Mutations in a minibinder against a Moraxella atlantae deaminase

A tyrosine on the target's first helix is the landmark of this site, lying beside a strand rich in isoleucine and valine. The target is a deaminase from Moraxella atlantae, possibly a single domain of it, and the binder is an 89-residue miniprotein. All structures and effects on binding described here are computed, not measured.

Target sequence: MNFMQYAYEVSKQSTCLKRRVGCVVVKDNIVISIGFNHGYDEVCHCDMNNKNPHVLHAEEMALKDIDSADSIYVTYKPCDKCMLIIQSKGIKNVYYK

Starting binder: MIKLSSLLKRAKKMSEETLKLFFRIMFGNLSEKDLERIIKAVKAKKGSKRRLRIRGKNPDGEEIVYELNINNSDDDDDNELTVYKLKKQ

Here is the predicted structure of the unmutated complex.
Amino acid sequence: MNFMQYAYEVSKQSTCLKRRVGCVVVKDNIVISIGFNHGYDEVCHCDMNNKNPHVLHAEEMALKDIDSADSIYVTYKPCDKCMLIIQSKGIKNVYYK
Amino acid sequence: MIKLSSLLKRAKKMSEETLKLFFRIMFGNLSEKDLERIIKAVKAKKGSKRRLRIRGKNPDGEEIVYELNINNSDDDDDNELTVYKLKKQ
């Protein structure tokens, strides 16, 4: 099973109505973190413009408290904010669908 | 060796189902017994130190023995989990 397939499995933990996003972070060929988008409750109102400040992105959850990693796999294209976070962790390989 | 400096802090915020998914993905095909051992160690009380050896698989399907060293410090910022891959003989 590849890392993108793992990211899809993680996305199933999301309770968002519009789009369920999953993410895995890889270092030394090991998944060292996962994340999925979520909000205050089981139902979140994810917006492509990210205008709801109570929604956490999958990448934000996965990269919280991560010092460095080799690659990240996300089931949906990261927004500009998340791309900056990814770059700040020294991640050179970003894969998305 | 992989240090997961804040995993123990994050584990307090994760549901057991999410943690089980995480460790199954991280270490591959784990037994339910090994999963429960890891979760118990990760959620152990402050001041505990645990060393576990578990059998997992890498993405290529090769069996790997992992050694986990889990330190639940009184200061959450000093919590550590380190993961070592042990070579097969």

Each trial makes two mutations in the best design so far, initially the starting binder, and is compared with it.

Trial 1. I2→M and M26→L alter a loop residue resting on target I30 and I32 and a second-helix residue resting on target V31 and I32. With these mutations, the best design so far is predicted to remain the better binder. The pose shifts, M2 keeps only I30, and L26 just grazes I30 and V31. Looser packing along this nonpolar strand may be responsible.

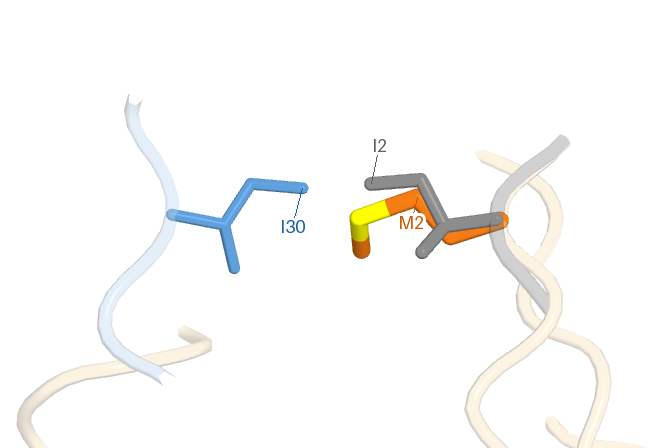
I2→M beside target I30, with the old binder laid onto the new pose; in close-ups the old side chain is gray, the new one orange and target residues blue. Throughout, dashed lines are the polar contacts of just the one model drawn; only those that persist from model to model count as bonds in the text.

Trial 2. L4→R replaces a loop leucine touching target I32, and I25→V shortens a second-helix residue touching target Y6 and V31. If the binder takes on both, its engagement is expected to be impaired. No reliable pose emerges, so the cause is uncertain, but a charge and a smaller side chain could each weaken nonpolar packing.

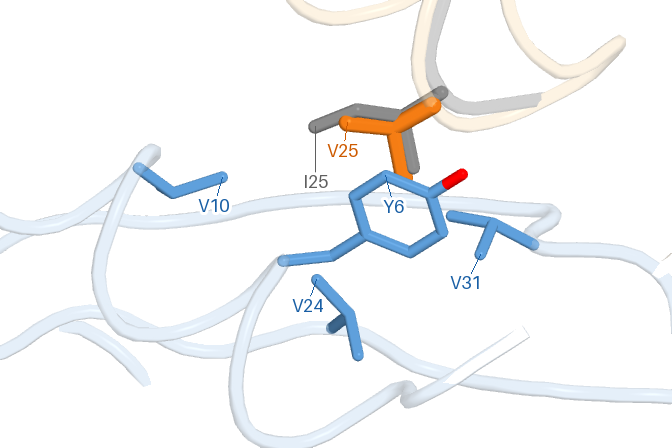
I25→V with target Y6, V10, V24 and V31.

Trial 3. L21→P changes a second-helix residue lying against target V10 and Q13, and Y66→V a second-strand residue brushing target I30. The pair makes predicted binding much weaker. The variant cannot be placed with confidence. Proline lacks the backbone NH that a helix needs and may distort this one, although V66 could contribute.

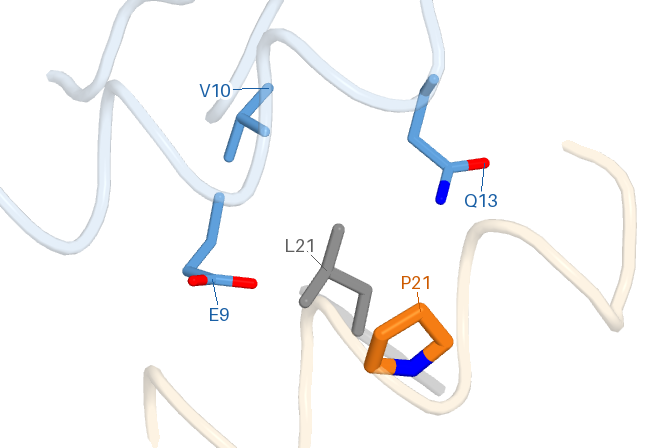
L21→P with target E9, V10 and Q13, laid onto the earlier design's pose.

Trial 4. P59→D and K85→H affect two loops. P59 touches target F3 and N29, while K85 hydrogen-bonds to the backbone of target D28 and leans on I30. In this variant, the modelled hold on the target is essentially unchanged, and neither mutation is kept. D59 only skims target M1, and H85 has no stable partner. The old contacts may be dispensable, or offset by new ones such as binder F22 with target V31.

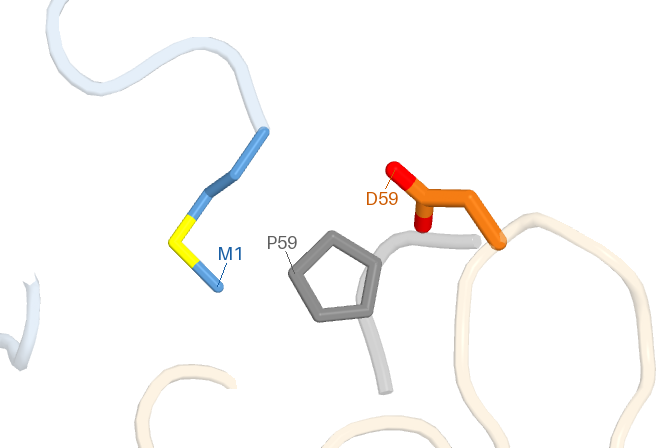
P59→D near target M1, with the old binder laid onto the new pose.

Trial 5. K9→S removes a first-helix lysine that grazes target D65, and L21→E puts an acid where leucine meets target V10 and Q13. This variant is predicted to bind far more loosely. Its pose is uncertain. Glutamate would plausibly sit poorly against V10 and near target E9, but the lost lysine may also matter.

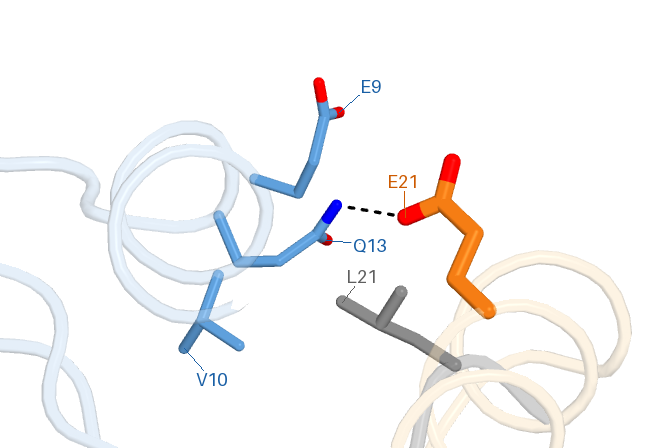
L21→E with target E9, V10 and Q13.

Trial 6. N71→D, in the second strand, and Q89→K, at the C-terminus, change residues with no lasting target contact. Computed binding holds, and the pair is not retained. Neither new side chain engages the target, which probably explains why the added charges are tolerated.

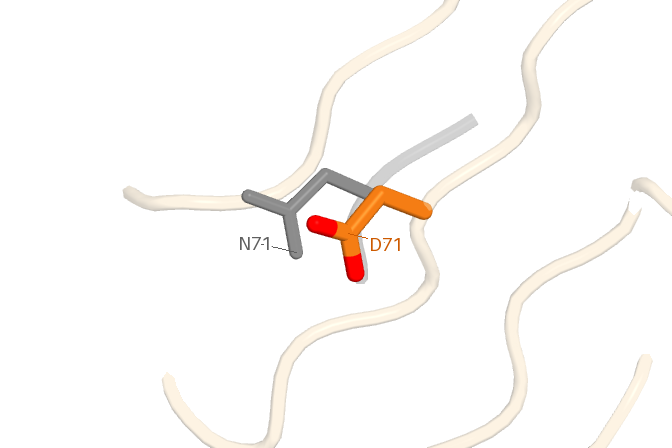
N71→D, with no target residue close enough to be drawn.

Trial 7. F22→Q and M26→I both fall in the second helix, where F22 covers target I32, S33 and I34 and M26 meets target V31 and I32. With these changes, the binder is expected to fall short of the best design so far. Q22 hydrogen-bonds to the backbone of I34 but gives up I32, and I26 makes only glancing contact with I30 and V31. The hydrogen bond apparently does not repay the lost nonpolar cover.

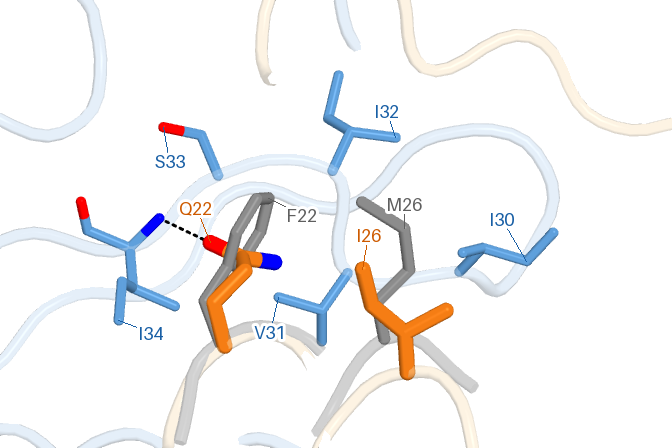
F22→Q and M26→I with target I30 through I34.

Trial 8. L21→I alters the contact with target V10 and Q13, and P59→R the one with target F3 and N29. Taking on both is predicted to impair engagement. I21 retains Q13 but loses V10, and R59 lies against target M1 instead. Isoleucine branches closer to the backbone than leucine and may lack the reach for V10, though the arginine's share is unresolved.

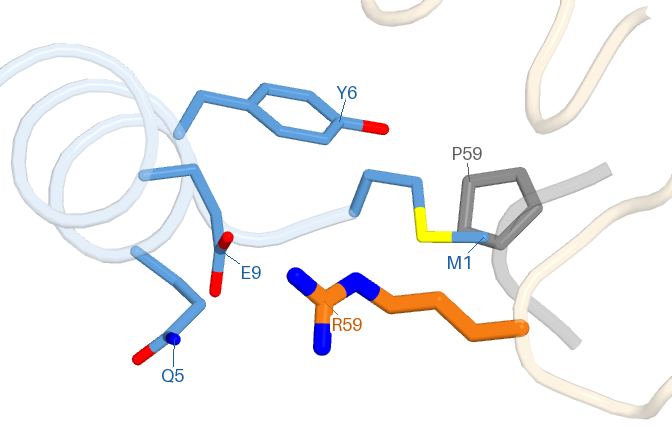
P59→R with target M1, Q5, Y6 and E9, the old binder laid onto the new pose.

Trial 9. K13→F removes a first-helix positive charge close to target K64, and Y66→H replaces the tyrosine brushing target I30. The pair makes no appreciable difference to predicted binding and is set aside. Neither new residue finds a steady partner. Any repulsion between the lysines seems minor, or its relief is cancelled by other changes.

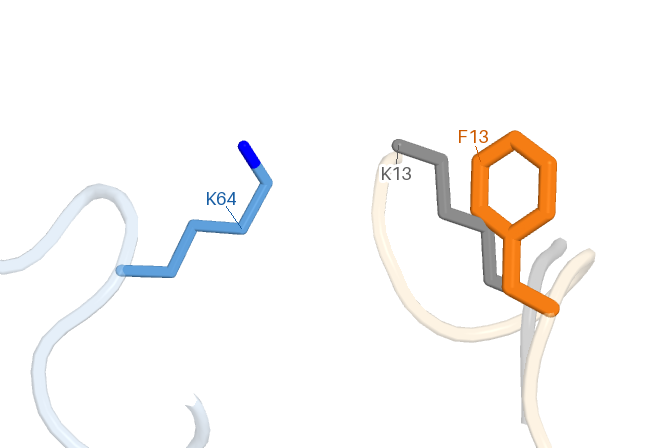
K13→F near target K64.

Trial 10. I2→M, at the contact with target I30 and I32, now comes with S5→V, at a loop position without a stable partner. The variant's computed hold is about the same, so it is not adopted. M2 keeps both isoleucines, and V5 stays unengaged. Methionine appears acceptable here, pointing to M26→L as the likelier liability in trial 1.

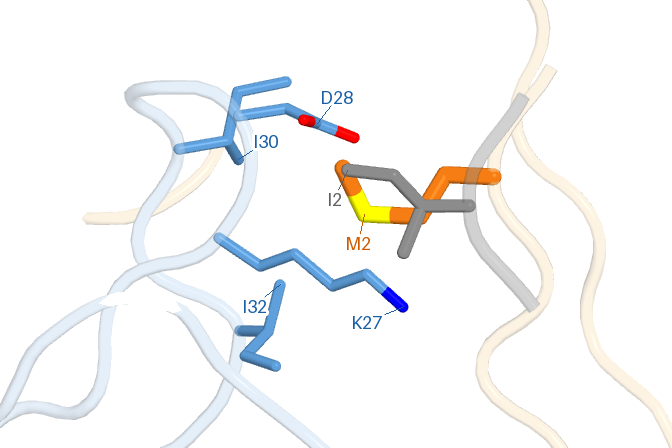
I2→M with target K27, D28, I30 and I32.

Trial 11. L21→K and M26→I change the second-helix residues facing target V10 and Q13, and target V31 and I32, respectively. The variant is expected to bind more loosely. It yields no dependable pose. Lysine may suit V10 poorly, but I26 also accompanied a predicted loss in trial 7, so either could be responsible.

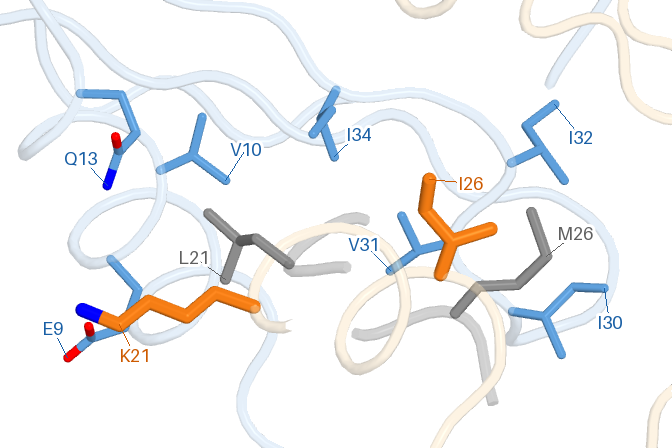
L21→K and M26→I with target E9, V10, Q13, I30, V31, I32 and I34.

Trial 12. I25→L reshapes the side chain against target Y6 and V31, and V65→I enlarges a second-strand residue with no steady target contact. Predicted binding improves, and both mutations are carried forward. L25 has the same partners and I65 still has none, so the contacts do not explain the gain. Leucine may fit better or stabilize the helix, or I65 may support the fold.

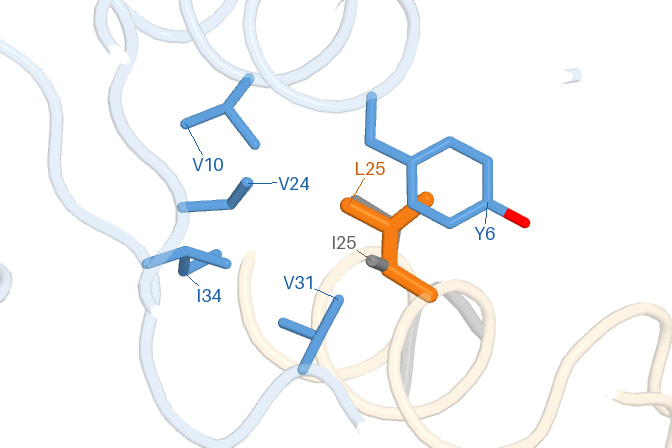
I25→L with target Y6, V10, V24, V31 and I34.

Trial 13. L25→I restores isoleucine against target Y6 and V31, and M26→L replaces a methionine now touching only V31. With both, the binder is predicted to fall far behind the best design so far. I25 keeps its partners, while L26 merely grazes target I30 and V31, as in trial 1. The drop may combine a reversal of the previous gain with the loss of methionine's flexible reach.

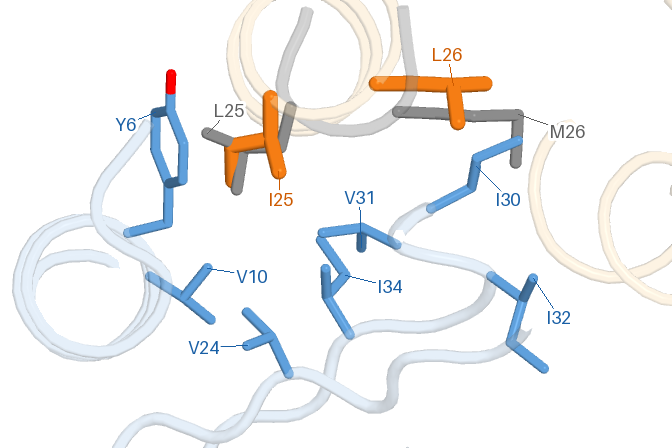
L25→I and M26→L with target Y6, V10, V24, I30, V31, I32 and I34.

Trial 14. S6→A changes a loop residue against target D65, and R10→M removes a first-helix hydrogen bond to target S33. If the binder takes on both, modelled engagement is impaired. A6 still meets D65, but M10 only brushes it and cannot replace the hydrogen bond. Losing arginine's polar tip is a plausible cause, although binder M26 and P59 also lose contacts.

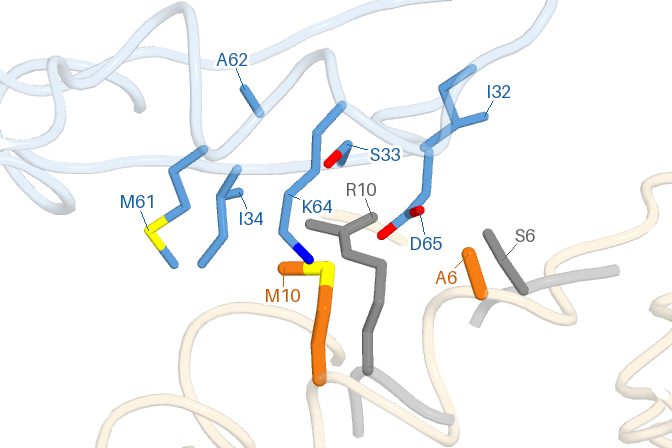
S6→A and R10→M with target I32, S33, I34, K64 and D65.

Trial 15. L4→V shortens the loop residue on target I32, and P59→L replaces the proline on target F3. Together they leave predicted binding much as it was and are not kept. V4 scarcely reaches I32, whereas L59 spreads across target M1, N2, F3 and Y6. A gain at one position may offset a loss at the other, or both may matter little.

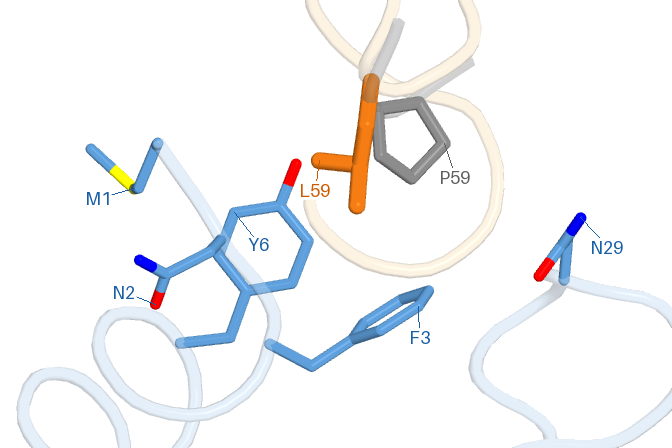
P59→L with target M1, N2, F3, Y6 and N29.

Trial 16. I2→K and S6→P alter the N-terminal loop where it touches target I30 and I32, and target D65, respectively. In this variant, the computed hold is weaker. K2 retains only I30, and P6 largely withdraws from D65. A charge beside the isoleucines, a stiffened loop, or both could account for this.

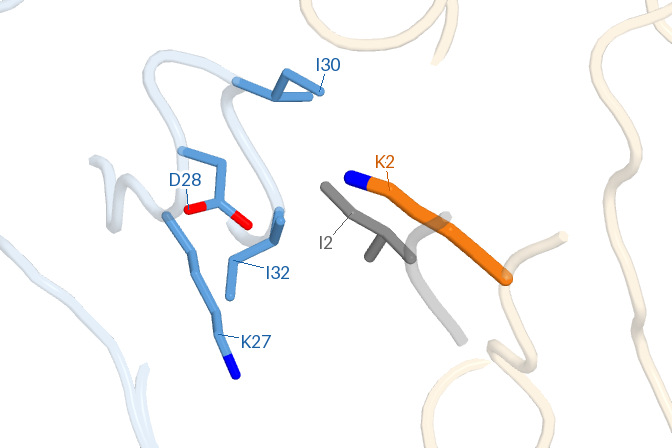
I2→K with target K27, D28, I30 and I32.

Trial 17. K9→R changes a first-helix lysine that currently lacks a steady partner, and P59→M the proline on target F3. The variant is predicted to bind far more tightly, and both mutations are carried forward. R9 forms a salt bridge with target D65, and M59 lies across target N2, F3 and Y6. Nearby, binder R10 gains a hydrogen bond to the backbone of target I32. L59 covered similar ground without a net gain, which hints at a role for R9, but neither mutation is tested alone.

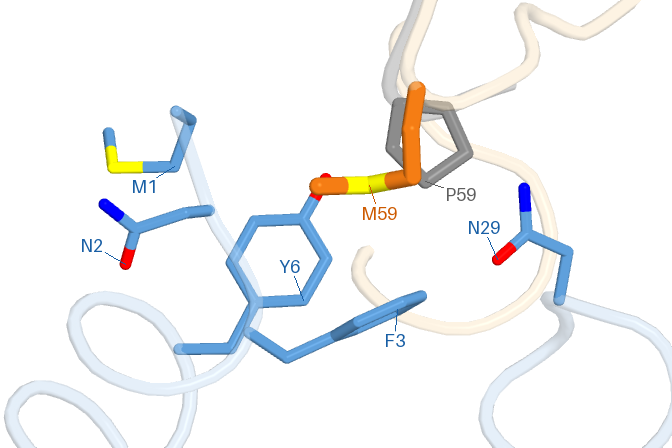
P59→M with target M1, N2, F3, Y6 and N29.

Trial 18. M14→F replaces a loop residue skimming target I34 and M61, and L25→F the leucine against target Y6 and V31. Predicted binding worsens sharply. No trustworthy pose is obtained. A rigid ring may crowd either position, but the two effects cannot be separated.

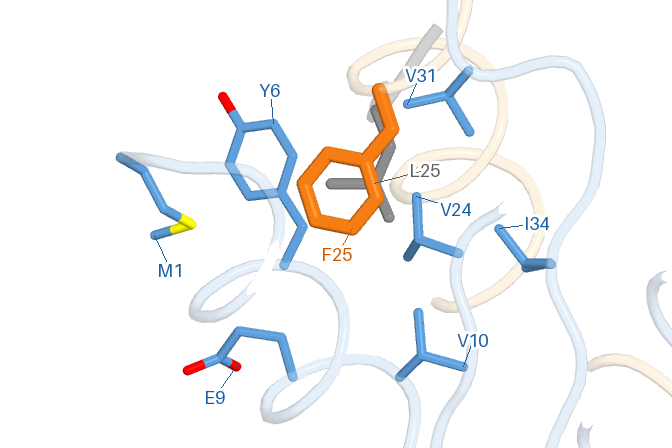
L25→F with target Y6, V10, V24, V31 and I34.

The best design overall is that of trial 17, carrying K9→R, I25→L, P59→M and V65→I. It has a confidently modelled interface and is predicted to bind far better than the starting binder.

Final binder: MIKLSSLLRRAKKMSEETLKLFFRLMFGNLSEKDLERIIKAVKAKKGSKRRLRIRGKNMDGEEIIYELNINNSDDDDDNELTVYKLKKQ

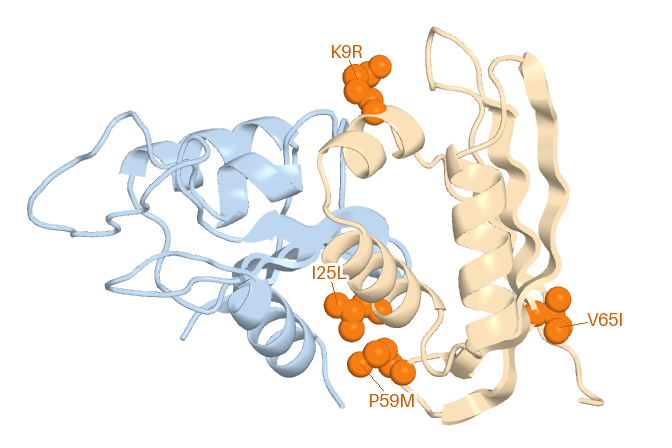
The final complex, with the target pale blue, the binder pale orange and side chains that differ from the start as orange spheres.

The predictions favor a nonpolar helix face across the target's first helix and its I30–I34 strand, although paired mutations make individual assignments tentative. Binder L21 covers target V10 and Q13, F22 covers target V31 through I34, and L25 meets target Y6 and V31. Methionine is preferred at binder position 26, despite having no firm contact in the final model. At the edges, the predictions favor a nonpolar residue at binder position 2 for target I30, and accommodate a flexible one at 59 for target F3 and Y6. On the polar side, they favor binder R9 pairing with target D65 and binder R10 hydrogen-bonding to the target strand. Substitutions to avoid, each seen only in pairs predicted to bind worse, are charge, proline or isoleucine at binder position 21, glutamine at 22, valine or phenylalanine at 25, leucine or isoleucine at 26, methionine at 10, and positive charge at 2 or 4.